# A nanobody against a DUF1844 domain-containing protein

The starting design is a 122-residue nanobody that lays mostly hydrophobic CDR side chains across the helices of its target, a DUF1844 domain-containing protein from the PVC group. No binder here has been made or tested; structures and binding effects alike are predictions.

Target: MPEASFSFFVTTLAMQATIALGDVPEPQTNKSQENLPQAKFIVDTLGMLQEKTKGNLTQEEAALIEGVLYELRMSYVQKTGGKK

Starting nanobody: QVQLVETGGGLVQAGGSLRLSCAASGNISNAFYNGWYRQAPGKQRELVAAIDFLGDTYYADSVQGRFTISRDNAKNAVYLQMNSLTPEDTAVYFCNAIYFDLSSGKLFKEYWGQGTQVTVSS

Folding the sequences together gives this model.
């Protein structure tokens, strides 16, 4: 069992979002599938966590969630046809 | 970058055992999934065993109880212990891994080894 940490939790959500975006295949099936409503929910959840933890993160933790959100949001915009 | 190299394949008689190793170059703390797959001639590649980020293991029905996947994070290695081998286990065995890599412009990247041949004679 991995150690419980902010970084690990953020990374697990990132994995779930990446699968939902269709950017990584489901490991057990080796197939990619988009579930954009689920991806958006996870991205919004990470955004809420970033806000709720503001001022309480190490520099490394803050950089991690910021980088994760940037990449996930970029992918989501690309999947929705570039609206803004 | 991650490179995966399989070793431990070879020829073995039915009923025998082999231990496959998959050595990874890279940061082991970011491995979210490790899997062993196999492909017999004329067949599609199939999952044999996997270990996920929580340490939970999964096996194909055909190998359940005979094969064991394990992971040694300190050595950057994943193993497949194969017992009670039968000729139906003959295949090229591939390891794969999925790593978190924020710097790559993708959050996760999947890597595959080159494969190692396992041949079970009767």
């Amino acid at each position: 069992m991995p150690e419980a940490s902010f970084s690990f939790f953020v990374t697990t959500l990132a994995m779930q979002a990446t699968i939902a975006l269709g950017d990584v295949p489901e490991p057990q099936t080796n197939k990619s599938q988009e579930n954009l409503p689920q991806a958006k929910f996870i991205v919004d959840t990470l955004g809420m966590l970033q806000e709720k933890t503001k001022g309480n993160l190490t520099q490394e933790e803050a950089a991690l969630i910021e980088g994760v959100l940037y990449e996930l949001r970029m992918s989501y915009v690309q999947k929705t046809g570039g609206k803004k | 970058q991650v490179q995966l190299v399989e070793t431990g394949g070879g020829l073995v008689q039915a009923g025998g055992s082999l231990r496959l190793s998959c050595a990874a170059s890279g940061n082991i703390s970011n491995a979210f999934y490790n899997g062993w797959y196999r492909q017999a001639p004329g067949k599609q590649r199939e999952l044999v065993a996997a270990i996920d980020f929580l340490g939970d293991t999964y096996y194909a029905d055909s190998v359940q109880g005979r094969f064991t996947i394990s992971r040694d994070n300190a050595k950057n290695a994943v193993y497949l212990q194969m017992n009670s081998l039968t000729p139906e286990d003959t295949a090229v065995y591939f390891c794969n891994a999925i790593y978190f890599d924020l710097s790559s412009g993708k959050l996760f990247k999947e890597y595959w080894g080159q494969g190692t041949q396992v041949t079970v004679s009767s």

Numbering runs sequentially along each chain, without an antibody scheme. In CDR1, Phe32 covers target Phe8, Thr11, Thr12 and Met15, while Tyr33 rests on Pro27 in a target loop. Phe53 of CDR2 meets target Phe8 and Thr12. From CDR3, Phe100, Leu102 and Leu107 line the target helix bearing Val68, and Phe108 sits against target Ala14, Met15 and Thr18.

All substitutions are in the nanobody. Each variant is built on and compared with the best design so far, the reference, and its substitutions carry forward only if it improves on it.

## Leu102Tyr and Ser104Pro

With Leu102Tyr and Ser104Pro in CDR3, predicted affinity rises, giving a new reference. Leu102 lay against target Gly67 and Val68; tyrosine keeps Gly67 and trades Val68 for Glu71. Pro104 grazes Glu71, where serine had no steady contact, and the binder's Gly105 backbone gains a hydrogen bond to that glutamate. Proline may stiffen the loop, but the contributions cannot be separated.

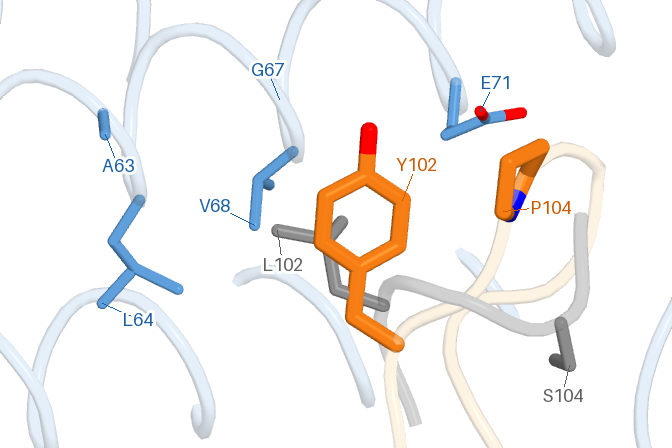
Leu102Tyr and Ser104Pro near target Gly67, Val68 and Glu71, with old side chains gray, new ones orange and target residues blue. Here and below, any dashes link polar atoms that lie close in one sampled model; the discussion ignores those that don't recur across predictions.

## Leu54Gly

For Leu54Gly in CDR2, the computed result is a large loss against the reference. Leucine only brushes target Met1, yet the variant has no reliable pose. So small a contact hardly explains this; glycine may loosen the loop that presents Phe53.

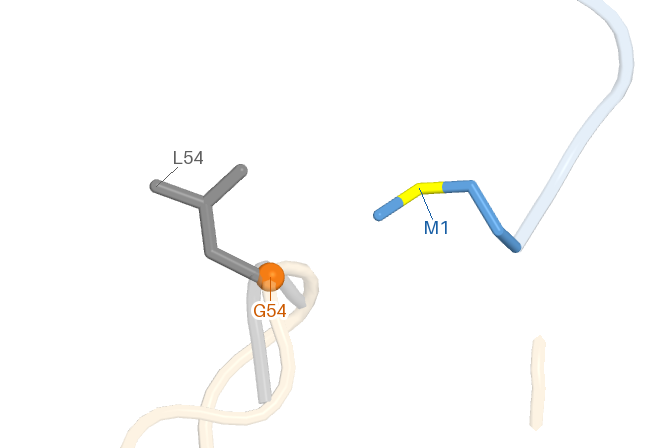
Leu54Gly near target Met1, overlaid on the reference pose.

## Tyr33Val and Phe100Gln

The predicted change for Tyr33Val with Phe100Gln is a steep decrease in binding. No convincing pose remains. Tyr33 covered target Pro27, and Phe100 bridged target Thr11, Leu64 and Val68. A short valine and a polar glutamine are plausibly poor stand-ins for those rings, and either could be responsible.

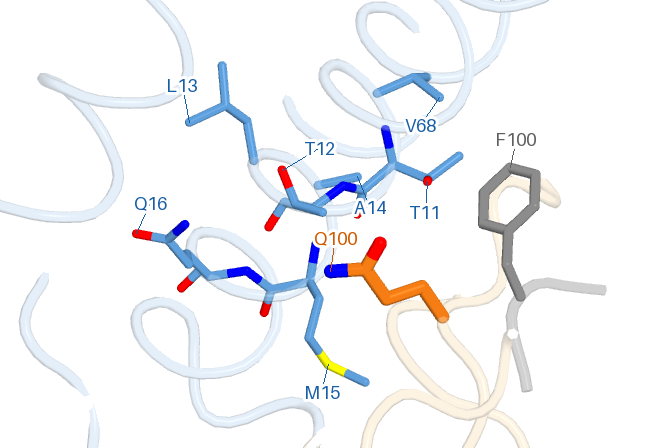
Phe100Gln near target Thr11, Met15 and Val68, overlaid on the reference pose.

## Phe100Leu, Ser103Asp and Phe108Val

With Phe100Leu, Ser103Asp and Phe108Val, modelled affinity falls sharply. The binder can no longer be placed with confidence. Both rings give way to smaller side chains, perhaps underfilling the surface around target Thr11, Met15 and Val68. Aspartate also puts negative charge where serine skimmed target Glu71.

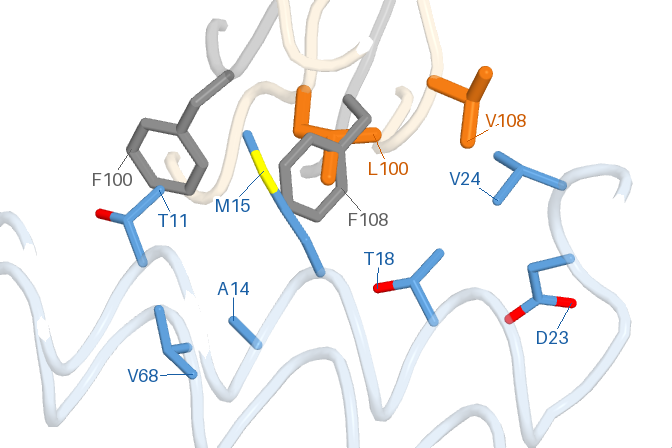
Phe108Val and Phe100Leu with target Thr11, Ala14, Met15, Thr18 and Val68.

## Asn30Trp

Binding for Asn30Trp in CDR1 is predicted to beat the reference, so tryptophan stays. Asparagine had no lasting contact, whereas the indole lies against target Met1, Pro2 and Phe8, and this added nonpolar coverage probably helps. Elsewhere, the binder's Phe53 leaves Phe8, and Tyr102 gains a hydrogen bond to target Glu71.

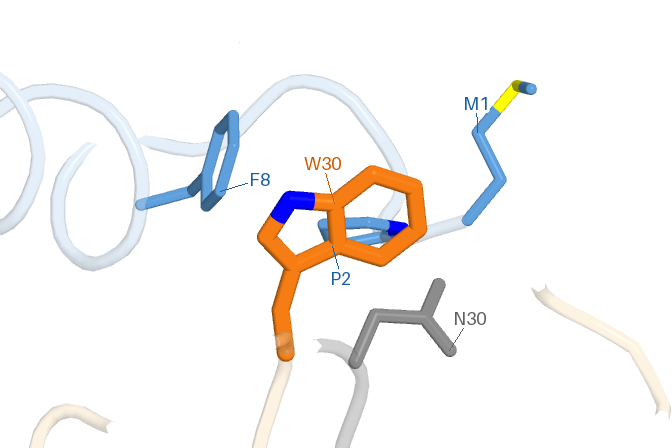
Asn30Trp with target Met1, Pro2 and Phe8.

## Phe32Gln and Phe100Tyr

For Phe32Gln with Phe100Tyr, the expected change in binding is a decrease. Of the target patch that Phe32 covered, glutamine retains only Met15, while Tyr100 keeps the partners of Phe100. Here glutamine seems to surrender packing without polar compensation. Binder Phe53 regains target Phe8, but Tyr58 and Tyr102 lose target Pro27 and Gly67, respectively.

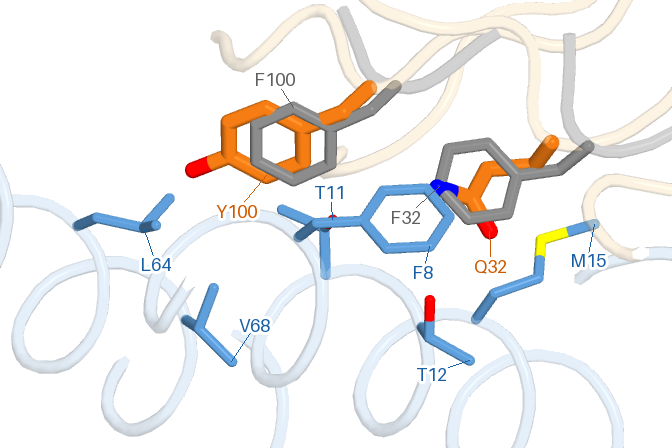
Phe32Gln and Phe100Tyr with target Phe8, Thr11, Thr12, Met15, Leu64 and Val68.

## Tyr33Gly, Phe53Leu and Lys106Arg

With Tyr33Gly, Phe53Leu and Lys106Arg, predicted affinity drops steeply. The pose becomes uncertain. Lys106 only grazed target Glu71 and arginine preserves its charge, so the likelier causes are the rings removed from target Pro27 and Thr12, though neither change is isolated.

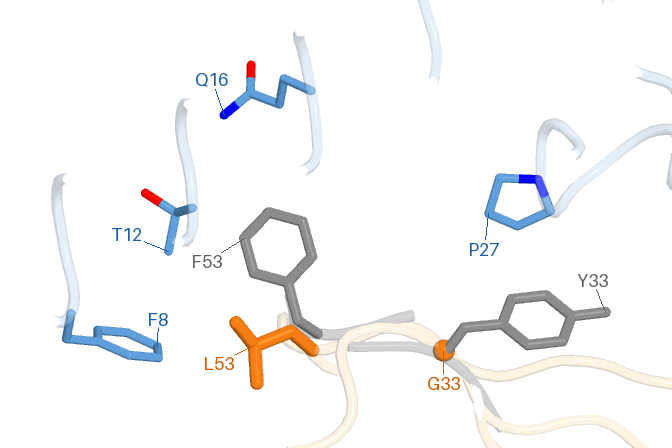
Phe53Leu and Tyr33Gly near target Phe8, Thr12, Gln16 and Pro27, overlaid on the reference pose.

## Trp30Asp, Phe32Gln and Thr57Ala

The computed result for Trp30Asp, Phe32Gln and Thr57Ala is a gain in binding, and the variant becomes the reference. Asp30 gives up tryptophan's packing and just reaches target Phe8. This time Gln32 hydrogen-bonds to target Thr11 and Thr12 while lying against Thr12 and Met15. Position 57, in CDR2, has no steady contact either way.

Binder Tyr33 adds target Met15 and a hydrogen bond to Gln16, framework Leu47 reaches target Gln28, and Tyr58 leaves target Pro27. Glutamine's value apparently depends on its surroundings; removing the bulky tryptophan may let CDR1 settle differently.

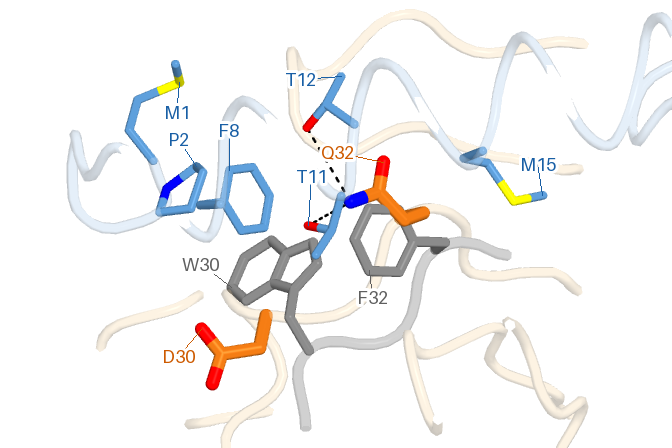
Phe32Gln and Trp30Asp with target Met1, Pro2, Phe8, Thr11, Thr12 and Met15.

## Leu107Phe and Phe108Tyr

For Leu107Phe with Phe108Tyr in CDR3, the prediction is a large decrease in binding. No dependable pose emerges. Leu107 fitted against target Val68, Glu71 and Leu72, and Phe108 against Ala14, Met15 and Thr18. These sites may be too snug for an added ring or hydroxyl.

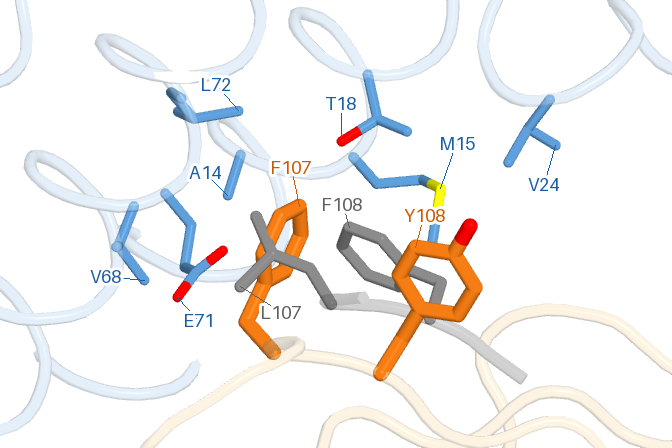
Leu107Phe and Phe108Tyr with target Ala14, Met15, Thr18, Val68, Glu71 and Leu72.

## Phe53Leu, Tyr102Val and Gly105Ile

With Phe53Leu, Tyr102Val and Gly105Ile, expected affinity falls a long way. The model finds no clear placement. The ring on target Pro2, Phe8 and Thr12 is gone, valine cannot supply tyrosine's hydrogen bond to target Glu71, and isoleucine may distort the backbone that also binds Glu71.

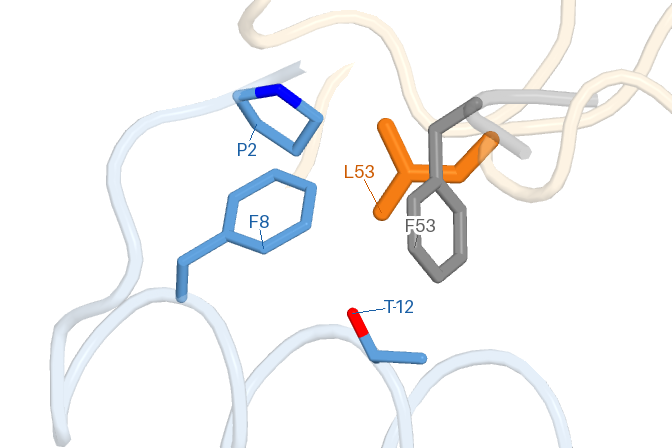
Phe53Leu near target Pro2, Phe8 and Thr12, overlaid on the reference pose.

## Tyr33His and Phe100Trp

Predicted binding for Tyr33His with Phe100Trp lands far below the reference. Both positions remain aromatic, yet no trustworthy pose results. Histidine may be too short to reproduce tyrosine's contacts with target Met15, Gln16 and Pro27, or tryptophan too broad for the space at Thr11, Leu64 and Val68.

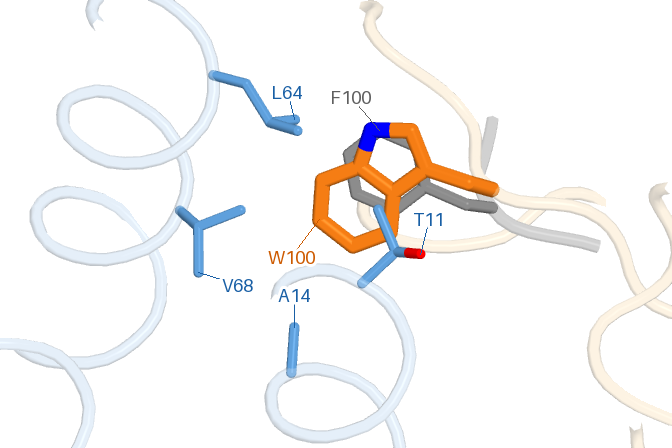
Phe100Trp with target Thr11, Ala14, Leu64 and Val68.

## Phe100Tyr

For Phe100Tyr alone, the computed change in binding is essentially none, and the reference stands. Either ring contacts target Thr11, Leu64 and Val68, so the hydroxyl appears tolerated. Binder Leu54 picks up target Met1, while Tyr33 loses its bond to Gln16 and Tyr102 its contact with Gly67. This points to Phe32Gln as the likelier liability in their earlier pairing.

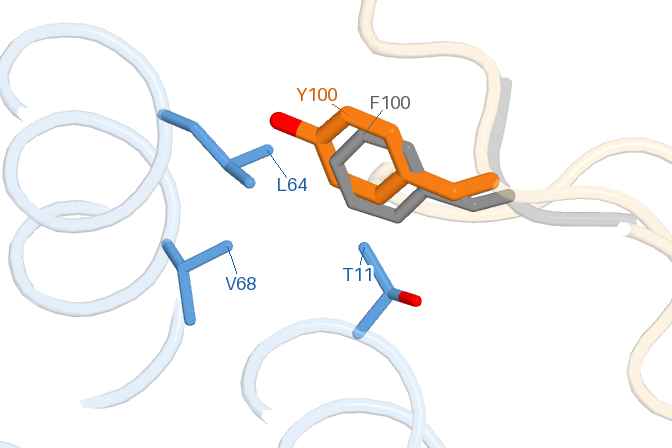
Phe100Tyr with target Thr11, Leu64 and Val68.

## Tyr33Met

With Tyr33Met, predicted affinity falls heavily. Methionine keeps target Pro27 but loses Met15 and the hydrogen bond to Gln16. Neighboring Gln32 also lets go of target Thr12, and new loop contacts from binder Leu47 and Tyr58 do not compensate. Tyrosine's ring and hydroxyl seem to seat CDR1 as a flexible chain cannot.

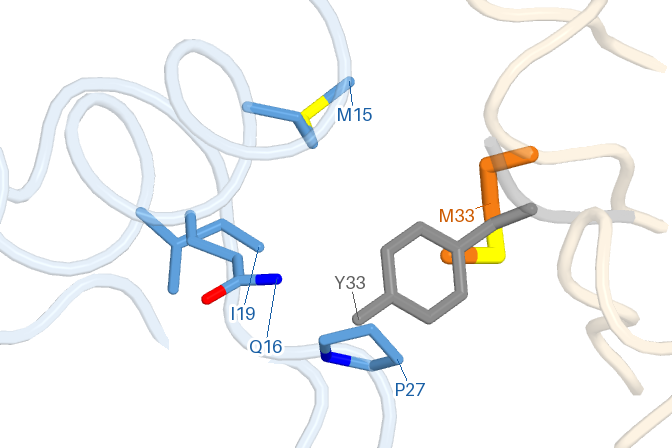
Tyr33Met with target Met15, Gln16, Ile19 and Pro27.

## Tyr99Arg and Phe100Tyr

The modelled result for Tyr99Arg with Phe100Tyr is a gain in binding over the reference, and both are kept. Since Phe100Tyr alone was neutral, arginine probably makes the difference. The contacts do not show why: neither residue at CDR3 position 99 steadily touches the target, and Tyr100 keeps the same partners. Binder Asp30 settles onto target Phe8, while Tyr102 leaves Gly67.

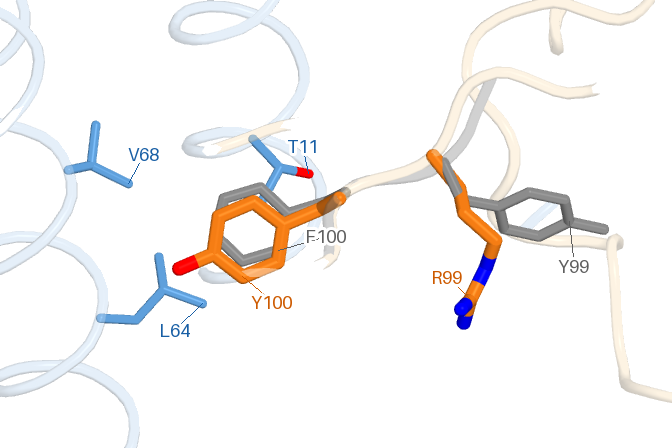
Phe100Tyr and Tyr99Arg with target Thr11, Leu64 and Val68.

## Tyr102Met

The predicted binding change for Tyr102Met is a decrease. Tyrosine lies against target Glu71 and hydrogen-bonds to it, whereas methionine touches only Gly67. Lacking a donor for the carboxylate, it presumably suits this site less well.

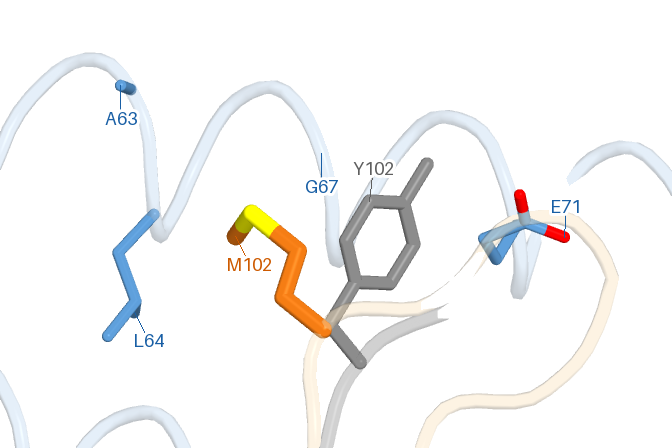
Tyr102Met with target Leu64, Gly67 and Glu71.

## Asp56Asn and Tyr58Ser

With Asp56Asn and Tyr58Ser in CDR2, computed affinity rises, and both carry forward. Asp56 had no steady contact; Asn56 makes a backbone hydrogen bond to target Gln28. Like tyrosine, Ser58 touches and hydrogen-bonds to Gln28, now to its backbone. Binder Tyr33 also reaches Gln28, and Leu47 adds target Thr29 and Asn30. A smaller side chain and one less charge may let this target loop approach more closely.

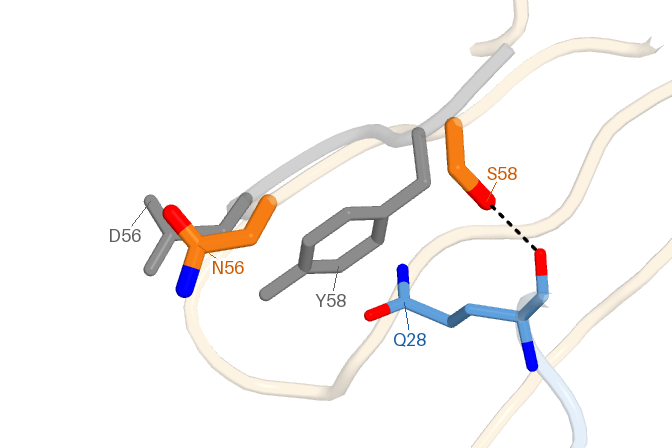
Tyr58Ser and Asp56Asn with target Gln28.

## What the target asks of a binder

That variant is the best overall, with a confidently modelled interface and predicted binding far better than at the start.

Final nanobody: QVQLVETGGGLVQAGGSLRLSCAASGNISDAQYNGWYRQAPGKQRELVAAIDFLGNASYADSVQGRFTISRDNAKNAVYLQMNSLTPEDTAVYFCNAIRYDYSPGKLFKEYWGQGTQVTVSS

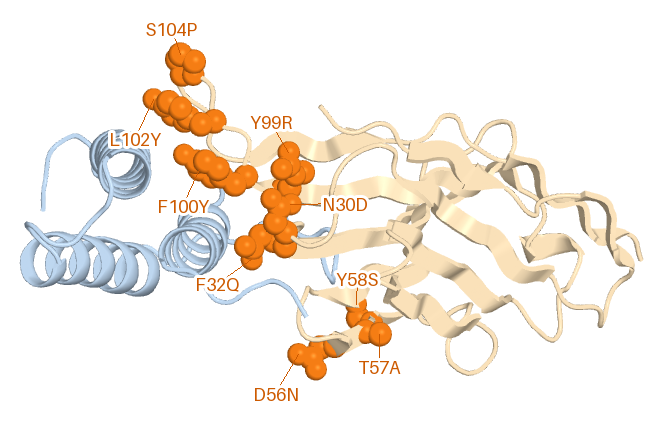
The whole final complex, with the target pale blue, the binder pale orange and side chains that differ from the start as orange spheres.

The predictions favor a hydrophobic center on the target's helices: phenylalanine or tyrosine at binder position 100, with Leu107, Phe108 and Phe53 retained, although those three were only changed in combinations. Around that center they favor hydrogen-bonding partners. Tyr33 links target Met15, Gln16 and Pro27, while Tyr102 and the Gly105 backbone engage target Glu71. Gln32 suits target Thr11 and Thr12 when accompanied by Asp30 and Ala57, and the small polar pair Asn56 and Ser58 suits target Gln28. Arg99 appears to help without direct contact.

They argue against methionine in place of either Tyr33 or Tyr102, and against glycine at 54 despite leucine's marginal contact. Shrinking the central side chains, or enlarging them beyond a hydroxyl at 100, also looks risky, though that evidence comes from combined substitutions.